The starting design is a 113-residue nanobody directed at a chitin-binding type-3 domain-containing protein from Actinomycetes.

Target sequence: MVAVTALVAGGLVGTGTAAQAAPTNCNSSTLANGYWVFCGSGSGEYRAAITCWYNNGASSRNRFGPWRLAGALPSEVSCTSSEELGGYWIEKRG

Starting nanobody: QVQLQESGGGLVQAGGSLRLSCAASGNTSPIFAMGWYRQAPGKEREFVAAIFDTGFIIYADSVKGRFTISRDNAKNTVYLQMNSLKPEDTAVYYCASPSLDYWGQGTQVTVSS

This is the structural model for those sequences.
Amino acid sequence: MVAVTALVAGGLVGTGTAAQAAPTNCNSSTLANGYWVFCGSGSGEYRAAITCWYNNGASSRNRFGPWRLAGALPSEVSCTSSEELGGYWIEKRG
Amino acid sequence: QVQLQESGGGLVQAGGSLRLSCAASGNTSPIFAMGWYRQAPGKEREFVAAIFDTGFIIYADSVKGRFTISRDNAKNTVYLQMNSLKPEDTAVYYCASPSLDYWGQGTQVTVSS
């Protein structure tokens, strides 16, 4: 019996150096069914992100607040009244 | 819908104080965070302070220690007490819940040196 070891050379997972500073000094709070985020410093953009559960918890979708420049306005998003808040996080770009 | 009405703006000398009020009317039940924002001439609107239904409060660094946000739930009113005012605080001040697109018409605050 011949054991064939096929090693698939996976691509190197590169950890690229960020070319620009990210939003920093972030403060946030959950809402009754949502998430509010303000990043007061740094550069680039950020937004609130959430998971909303529906169909008695069997299904989910992600919802996103508006992209904001660091230091300007908060980003906020909520699930609809028929959904329940699951996870929440901050997305950053630029 | 929701209507927001600011009041309390005016002209004040540097080092002085003003108290802004924001009365909310209409169906405010979907609003879980209310805040103050300001816009100086030629600049973008910027965050000043927010108060949450839980009582949690967030301030911009530039006003921390000088401004105090508070809420009177019985009156559906949010306040901004502004102390130790500086010329750079000159702006139109708006109360708002921006993601719901609820904005007041604004109140002018002018701080003279």

Numbering runs sequentially along each chain and follows no antibody scheme. All structures and outcomes here come from computation, with interfaces scored rather than tested experimentally.

The nanobody lies across the target's strands and neighbouring loops. From CDR2, A50, F52 and I58 pack on target W36, with F52 also reaching target S29 and L31, and I58 reaching N27. Beside them, F56 rests on target S29. F32 in CDR1 covers target L31 and A32, while S99 in CDR3 meets target E76.

The framework takes part too. Y37 packs on target L73 and P74, and D61 hydrogen-bonds to target N25. F47 lies against target W36 and F38, and its backbone hydrogen-bonds to that of target A72.

Each variant changes the nanobody and is compared with the parent sequence, the best design up to that point.

## Variant 1: A50W

A50W puts the largest side chain in place of a methyl group that packs on target W36. The variant ranks far worse, and no reliable pose is predicted. There is probably too little room for a second indole ring against the target's tryptophan.

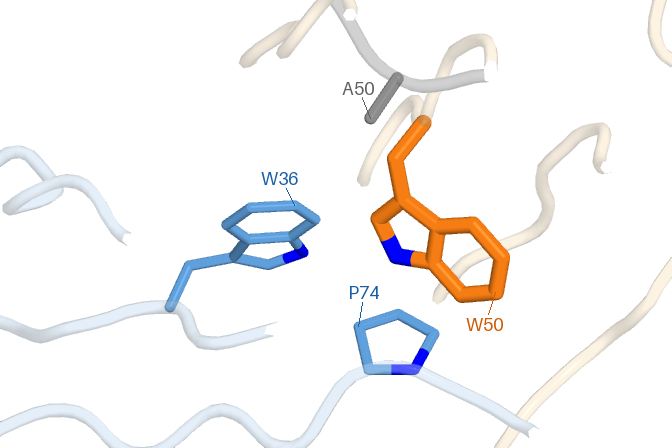
A50W near target W36 and P74, with the old side chain in gray, the new one in orange and target residues in blue. These views use one predicted model apiece and draw its polar contacts as dashes; the discussion ignores those that don't recur across predictions.

## Variant 2: S97N/P98F

In CDR3, S97 has no consistent contact with the target, and P98 only grazes target R68. S97N/P98F is inferior by the score and cannot be placed with confidence. The larger side chains may disturb the loop, though their effects cannot be separated.

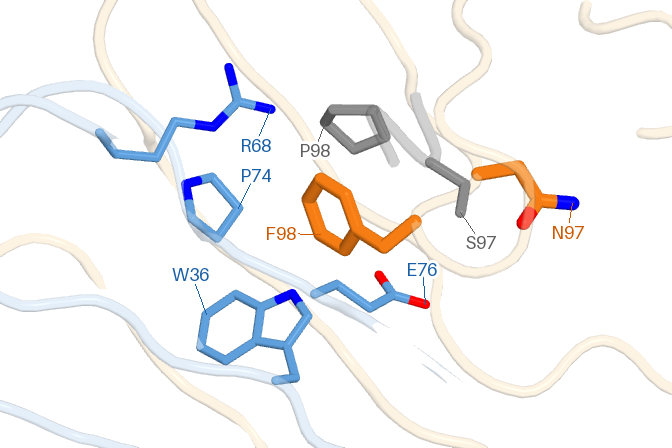
S97N/P98F laid onto the parent's pose, with target W36, R68, P74 and E76.

## Variant 3: F52Y/P98A

F52Y/P98A adds a hydroxyl to the ring that packs on target S29, L31 and W36, and removes the proline that brushes target R68. This pair ranks much worse, leaving the pose uncertain. Burying a hydroxyl on a largely nonpolar patch could be costly, but neither change is tested alone.

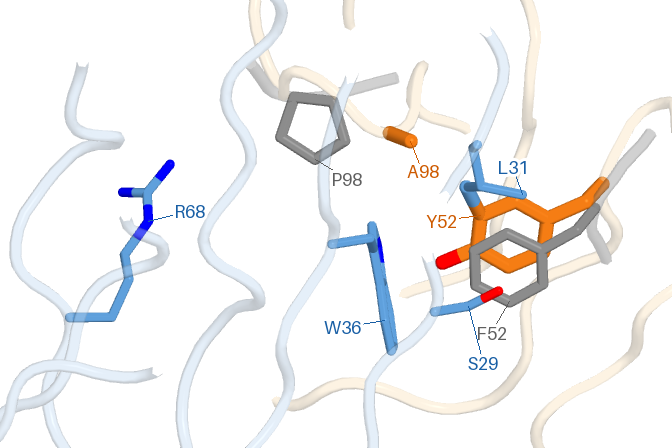
F52Y/P98A beside target S29, L31, W36 and R68.

## Variant 4: A33G

A33G removes a CDR1 methyl group that lightly touches target L31 and W36. The result is superior by the score and becomes the parent sequence. G33 makes no steady contact, and binder S99 no longer packs on target E76, so the contacts do not explain the gain. Glycine may give neighbouring residues more room to settle.

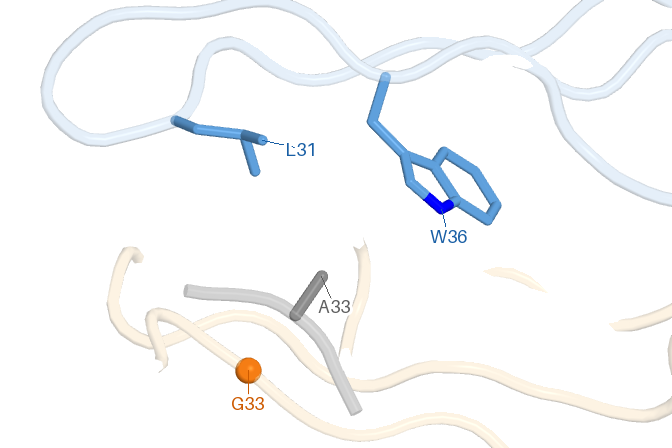
A33G beside target L31 and W36.

## Variant 5: F52D/L100R

F52D/L100R introduces two charges, replacing the ring on target S29, L31 and W36 and the CDR3 leucine that packs on target P74. It ranks far below the parent, with no dependable pose. Charged groups are expensive to strip of water, and either could suit these mostly nonpolar surfaces poorly.

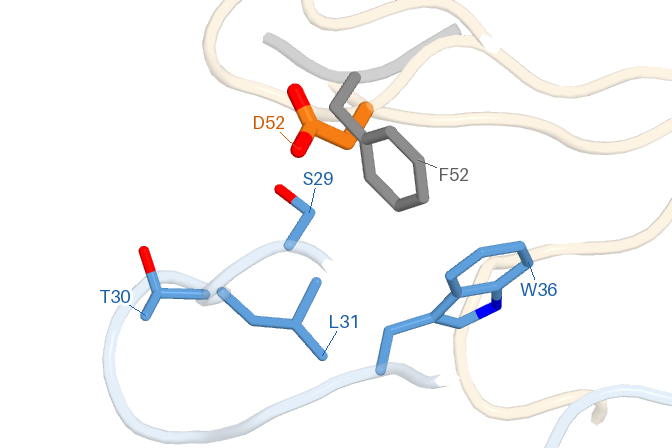
F52D laid onto the parent's pose, with target S29, T30, L31 and W36.

## Variant 6: F32V/F52Q

In the parent, F32 packs on target A32, and F52 spans target S29, L31 and W36. By the score, F32V/F52Q is greatly inferior, and its placement is unresolved. Losing two aromatic rings at once probably removes much of the packing around this strand.

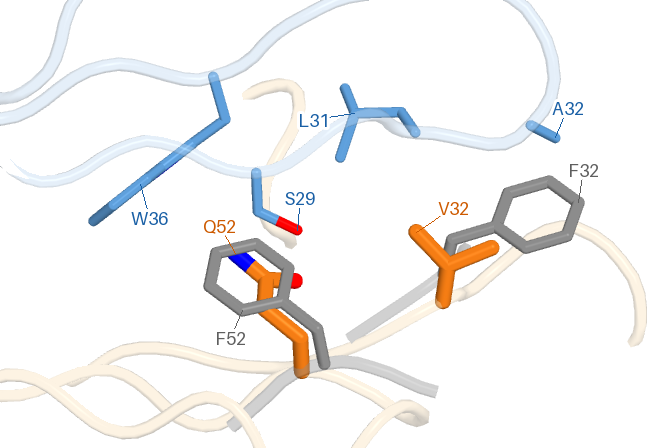
F32V/F52Q near target S29, L31, A32 and W36.

## Variant 7: P98D

P98 now sits at the edge of target L31, W36 and E76, and P98D puts a carboxylate there. The variant ranks far worse and yields no trustworthy pose. A negative charge between two hydrophobic side chains and a glutamate is a plausible cause.

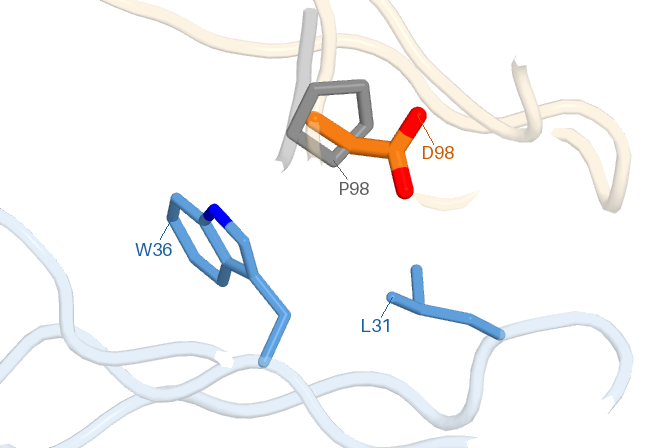
P98D laid onto the parent's pose, with target L31 and W36.

## Variant 8: F52W/I58T

F52W/I58T enlarges the ring on target S29, L31 and W36 while shrinking the isoleucine on target N27 and W36. The combination is much inferior by the score, and the complex cannot be modelled confidently. Tryptophan may crowd its site, threonine may leave target W36 less covered, or both.

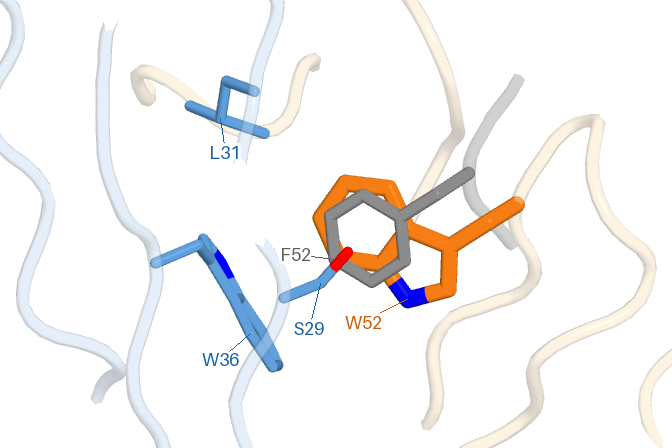
F52W against target S29, L31 and W36.

## Variant 9: F52W/F56Y

F52W/F56Y pairs the same enlargement over target S29, L31 and W36 with a hydroxyl on F56, which packs on target S29. It ranks worse than the parent, again without a secure pose. Both tryptophan variants lose, which suggests a poor fit at position 52, although each carries a second change.

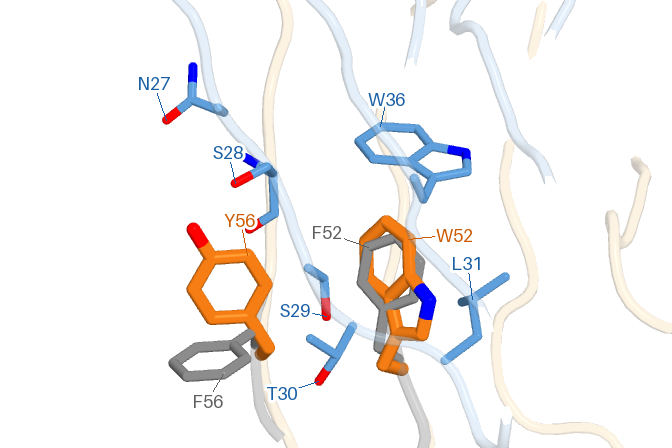
F52W/F56Y laid onto the parent's pose, with target N27 through L31 and W36.

## Variant 10: P98K/S99L

P98K/S99L lengthens two CDR3 residues with only glancing contacts: P98 with target L31, W36 and E76, and S99 with E76. The variant ranks far worse, and no convincing pose emerges. Lysine might in principle pair with the glutamate, but its bulk and charge may fit badly beside target L31 and W36. The leucine's share is unknown.

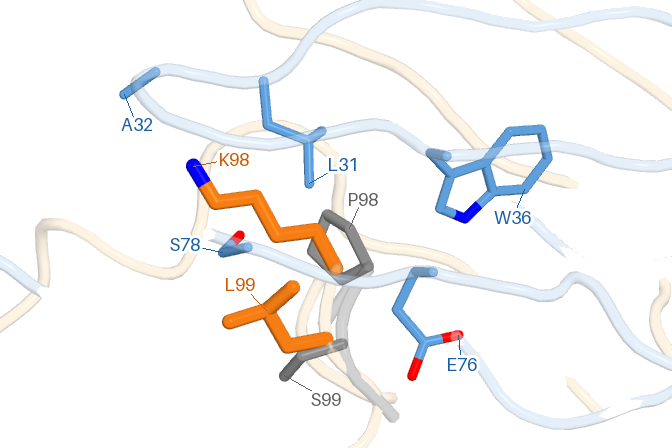
P98K/S99L near target L31, A32, W36, E76 and S78.

## Variant 11: S99Q

S99Q replaces the serine that grazes target E76 with a longer polar side chain. This change alone makes the design far inferior by the score. The pose is uncertain, and the serine's faint contact does not account for so large a loss.

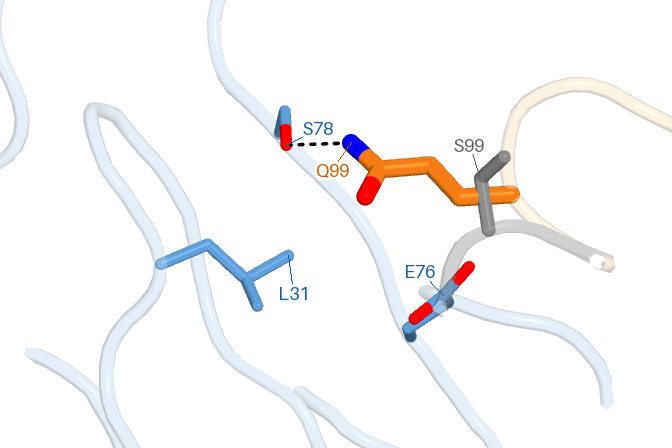
S99Q near target L31, E76 and S78.

## Variant 12: A50G/F52A

A50G/F52A trims two residues that pack on target W36, the second also meeting target S29 and L31. The design ranks much worse and has no well-defined pose. Removing a methyl and a phenyl group together probably leaves a hollow over the target's tryptophan.

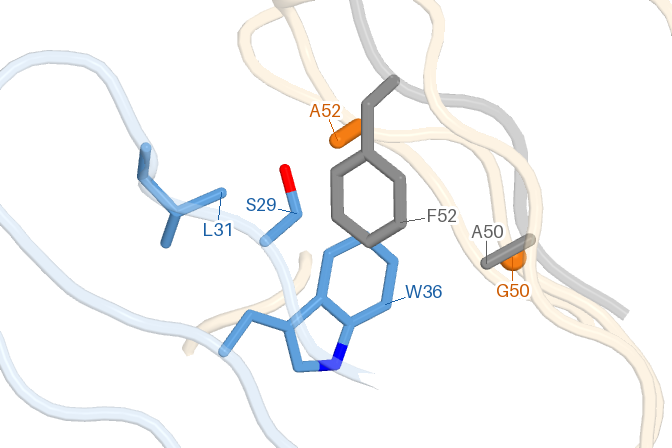
A50G/F52A beside target S29, L31 and W36.

## Variant 13: L100I

L100I moves the branch point of the side chain that packs on target P74. The variant is inferior by the score. I100 has no steady target contact, although binder F56 gains packing on target N27. Branching closer to the backbone seems to cost the contact with the proline, even with size and hydrophobicity preserved.

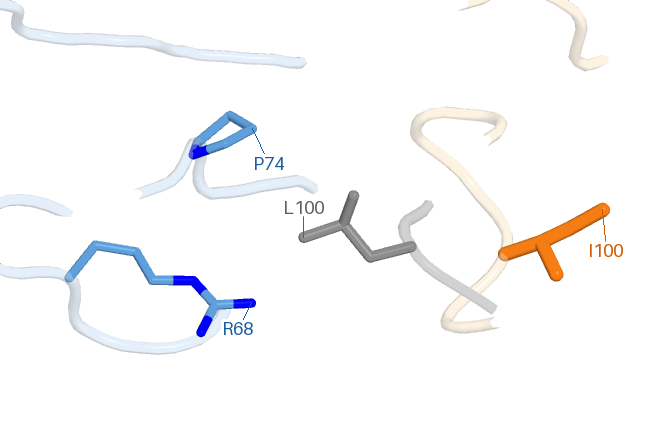
L100I near target R68 and P74.

## Variant 14: S99I

S99I places a branched hydrophobic residue where serine lightly meets target E76. It ranks far worse, with its pose left in doubt. Isoleucine may restrict the shape of this short loop, but no reliable contacts are available to test that idea.

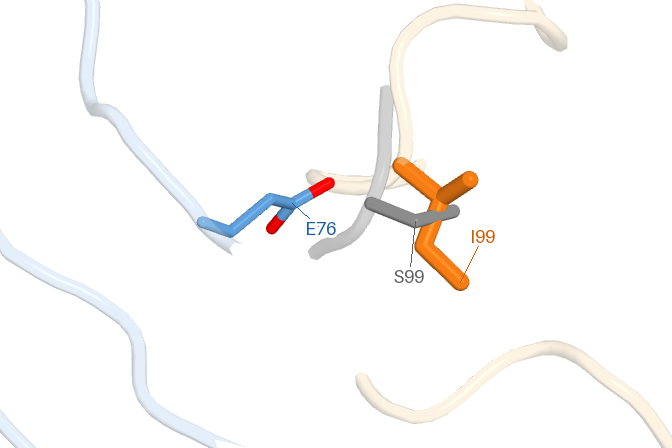
S99I beside target E76.

## Variant 15: F56I/P98A

F56I/P98A replaces the ring on target S29 and the proline that skims target L31, W36 and E76. The variant ranks far better and becomes the parent sequence, retaining G33.

I56 still packs on target S29, and the backbone of A98 hydrogen-bonds to target W36. Elsewhere, binder T54 gains a hydrogen bond to target S29, and I58 adds packing on target S28. Alanine may free the loop without the bulk or charge of the other replacements at 98, while isoleucine may let CDR2 sit closer. Neither can be credited alone, and P98A also appears in the losing pair with F52Y.

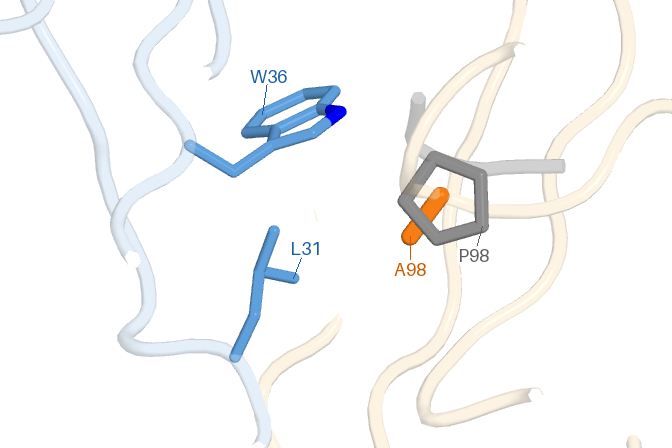
P98A beside target L31 and W36.

## Variant 16: F32I/I58W

F32 now packs on target T30, L31 and A32, and I58 on target N27, S28 and W36. F32I/I58W shrinks the first and enlarges the second. By the score it is far inferior, with no credible pose. Tryptophan may be too large to lie against the strand, though lost packing at position 32 could contribute.

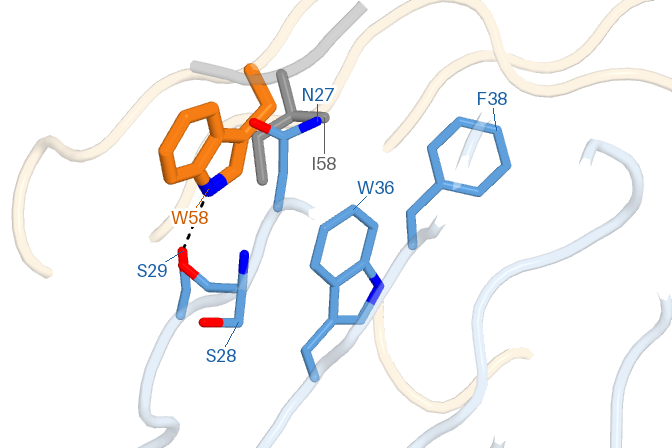
I58W near target N27, S28, S29, W36 and F38.

## Variant 17: S99L

S99L, this time alone, replaces the serine that still just reaches target E76. The variant ranks about level with the parent, which is kept. L99 packs on target L31, a contact that brings no clear gain. Its tolerance here, after the losses at 99, could reflect leucine's shape or the altered parent.

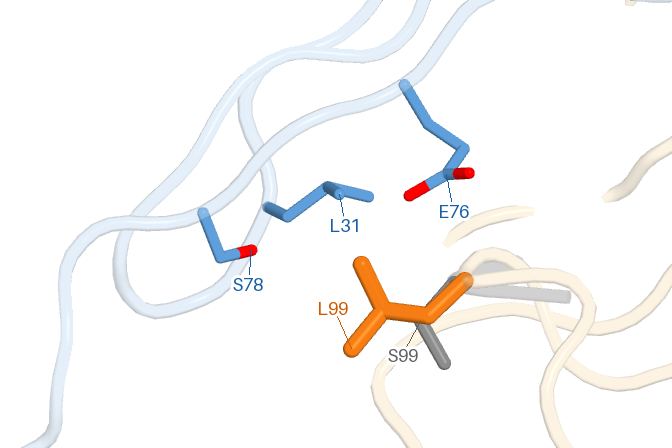
S99L near target L31, E76 and S78.

## Variant 18: F32N/T54N

F32N/T54N puts asparagine in place of both the ring on target T30, L31 and A32 and the threonine that hydrogen-bonds to target S29. The pair is superior by the score and is carried forward.

N32 gives up target T30 but keeps packing on L31 and A32, and adds a hydrogen bond to the backbone of A32. N54 preserves the bond to target S29. An amide suits exposed backbone at a loop, so the new bond may explain the gain, but the changes are not separated.

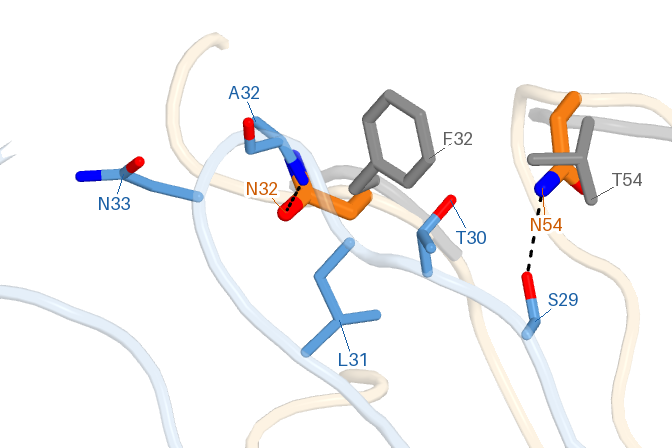
F32N/T54N along target S29, T30, L31, A32 and N33.

## Variant 19: N54S

N54S shortens the side chain that hydrogen-bonds to target S29. The variant ranks worse, so asparagine stays. S54 loses the bond and hardly touches target S29. Asparagine's reach, or threonine's more constrained hydroxyl, may position a bonding group better than serine can.

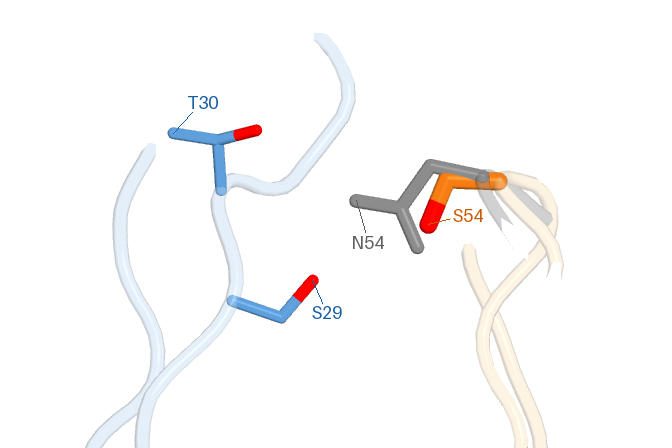
N54S beside target S29 and T30.

## What the target wants

The best design is variant 18, which carries F32N/A33G/T54N/F56I/P98A. It ranks far better than the start, and its interface is predicted with confidence.

Final nanobody: QVQLQESGGGLVQAGGSLRLSCAASGNTSPINGMGWYRQAPGKEREFVAAIFDNGIIIYADSVKGRFTISRDNAKNTVYLQMNSLKPEDTAVYYCASASLDYWGQGTQVTVSS

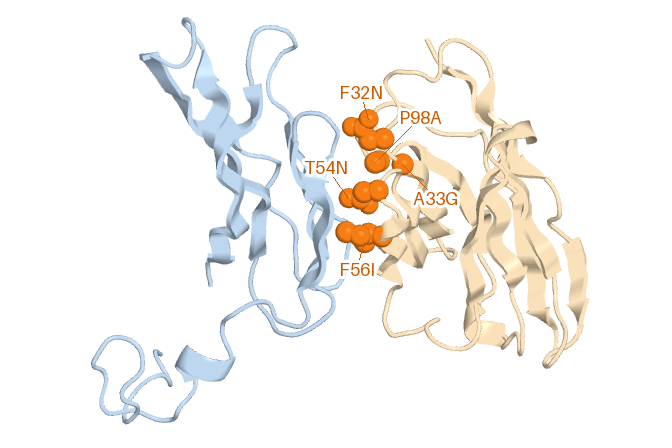
The final complex, with the target in pale blue, the nanobody in pale orange and side chains that differ from the start as orange spheres.

The predictions favor a closely fitted hydrophobic cover for target W36 and its neighbours: small A50, aromatic F52 and aliphatic I58, together with framework F47. Every variant that replaces F52 or I58 loses, though always with a second change. The framework contacts of Y37, F47 and D61 persist but are never varied.

Around that core, the models favor well-placed hydrogen bonds, from binder N32 to the backbone of target A32, from N54 to target S29, and from the backbone of A98 to target W36. They also favor glycine at binder position 33, isoleucine at 56 alongside alanine at 98, and leucine over isoleucine at 100.

The changes to avoid, by these predictions, are bulk at binder position 50, large or charged residues at 98, and serine at 54. At 99, glutamine and isoleucine fare badly and leucine offers no advantage, so serine remains the reasonable choice.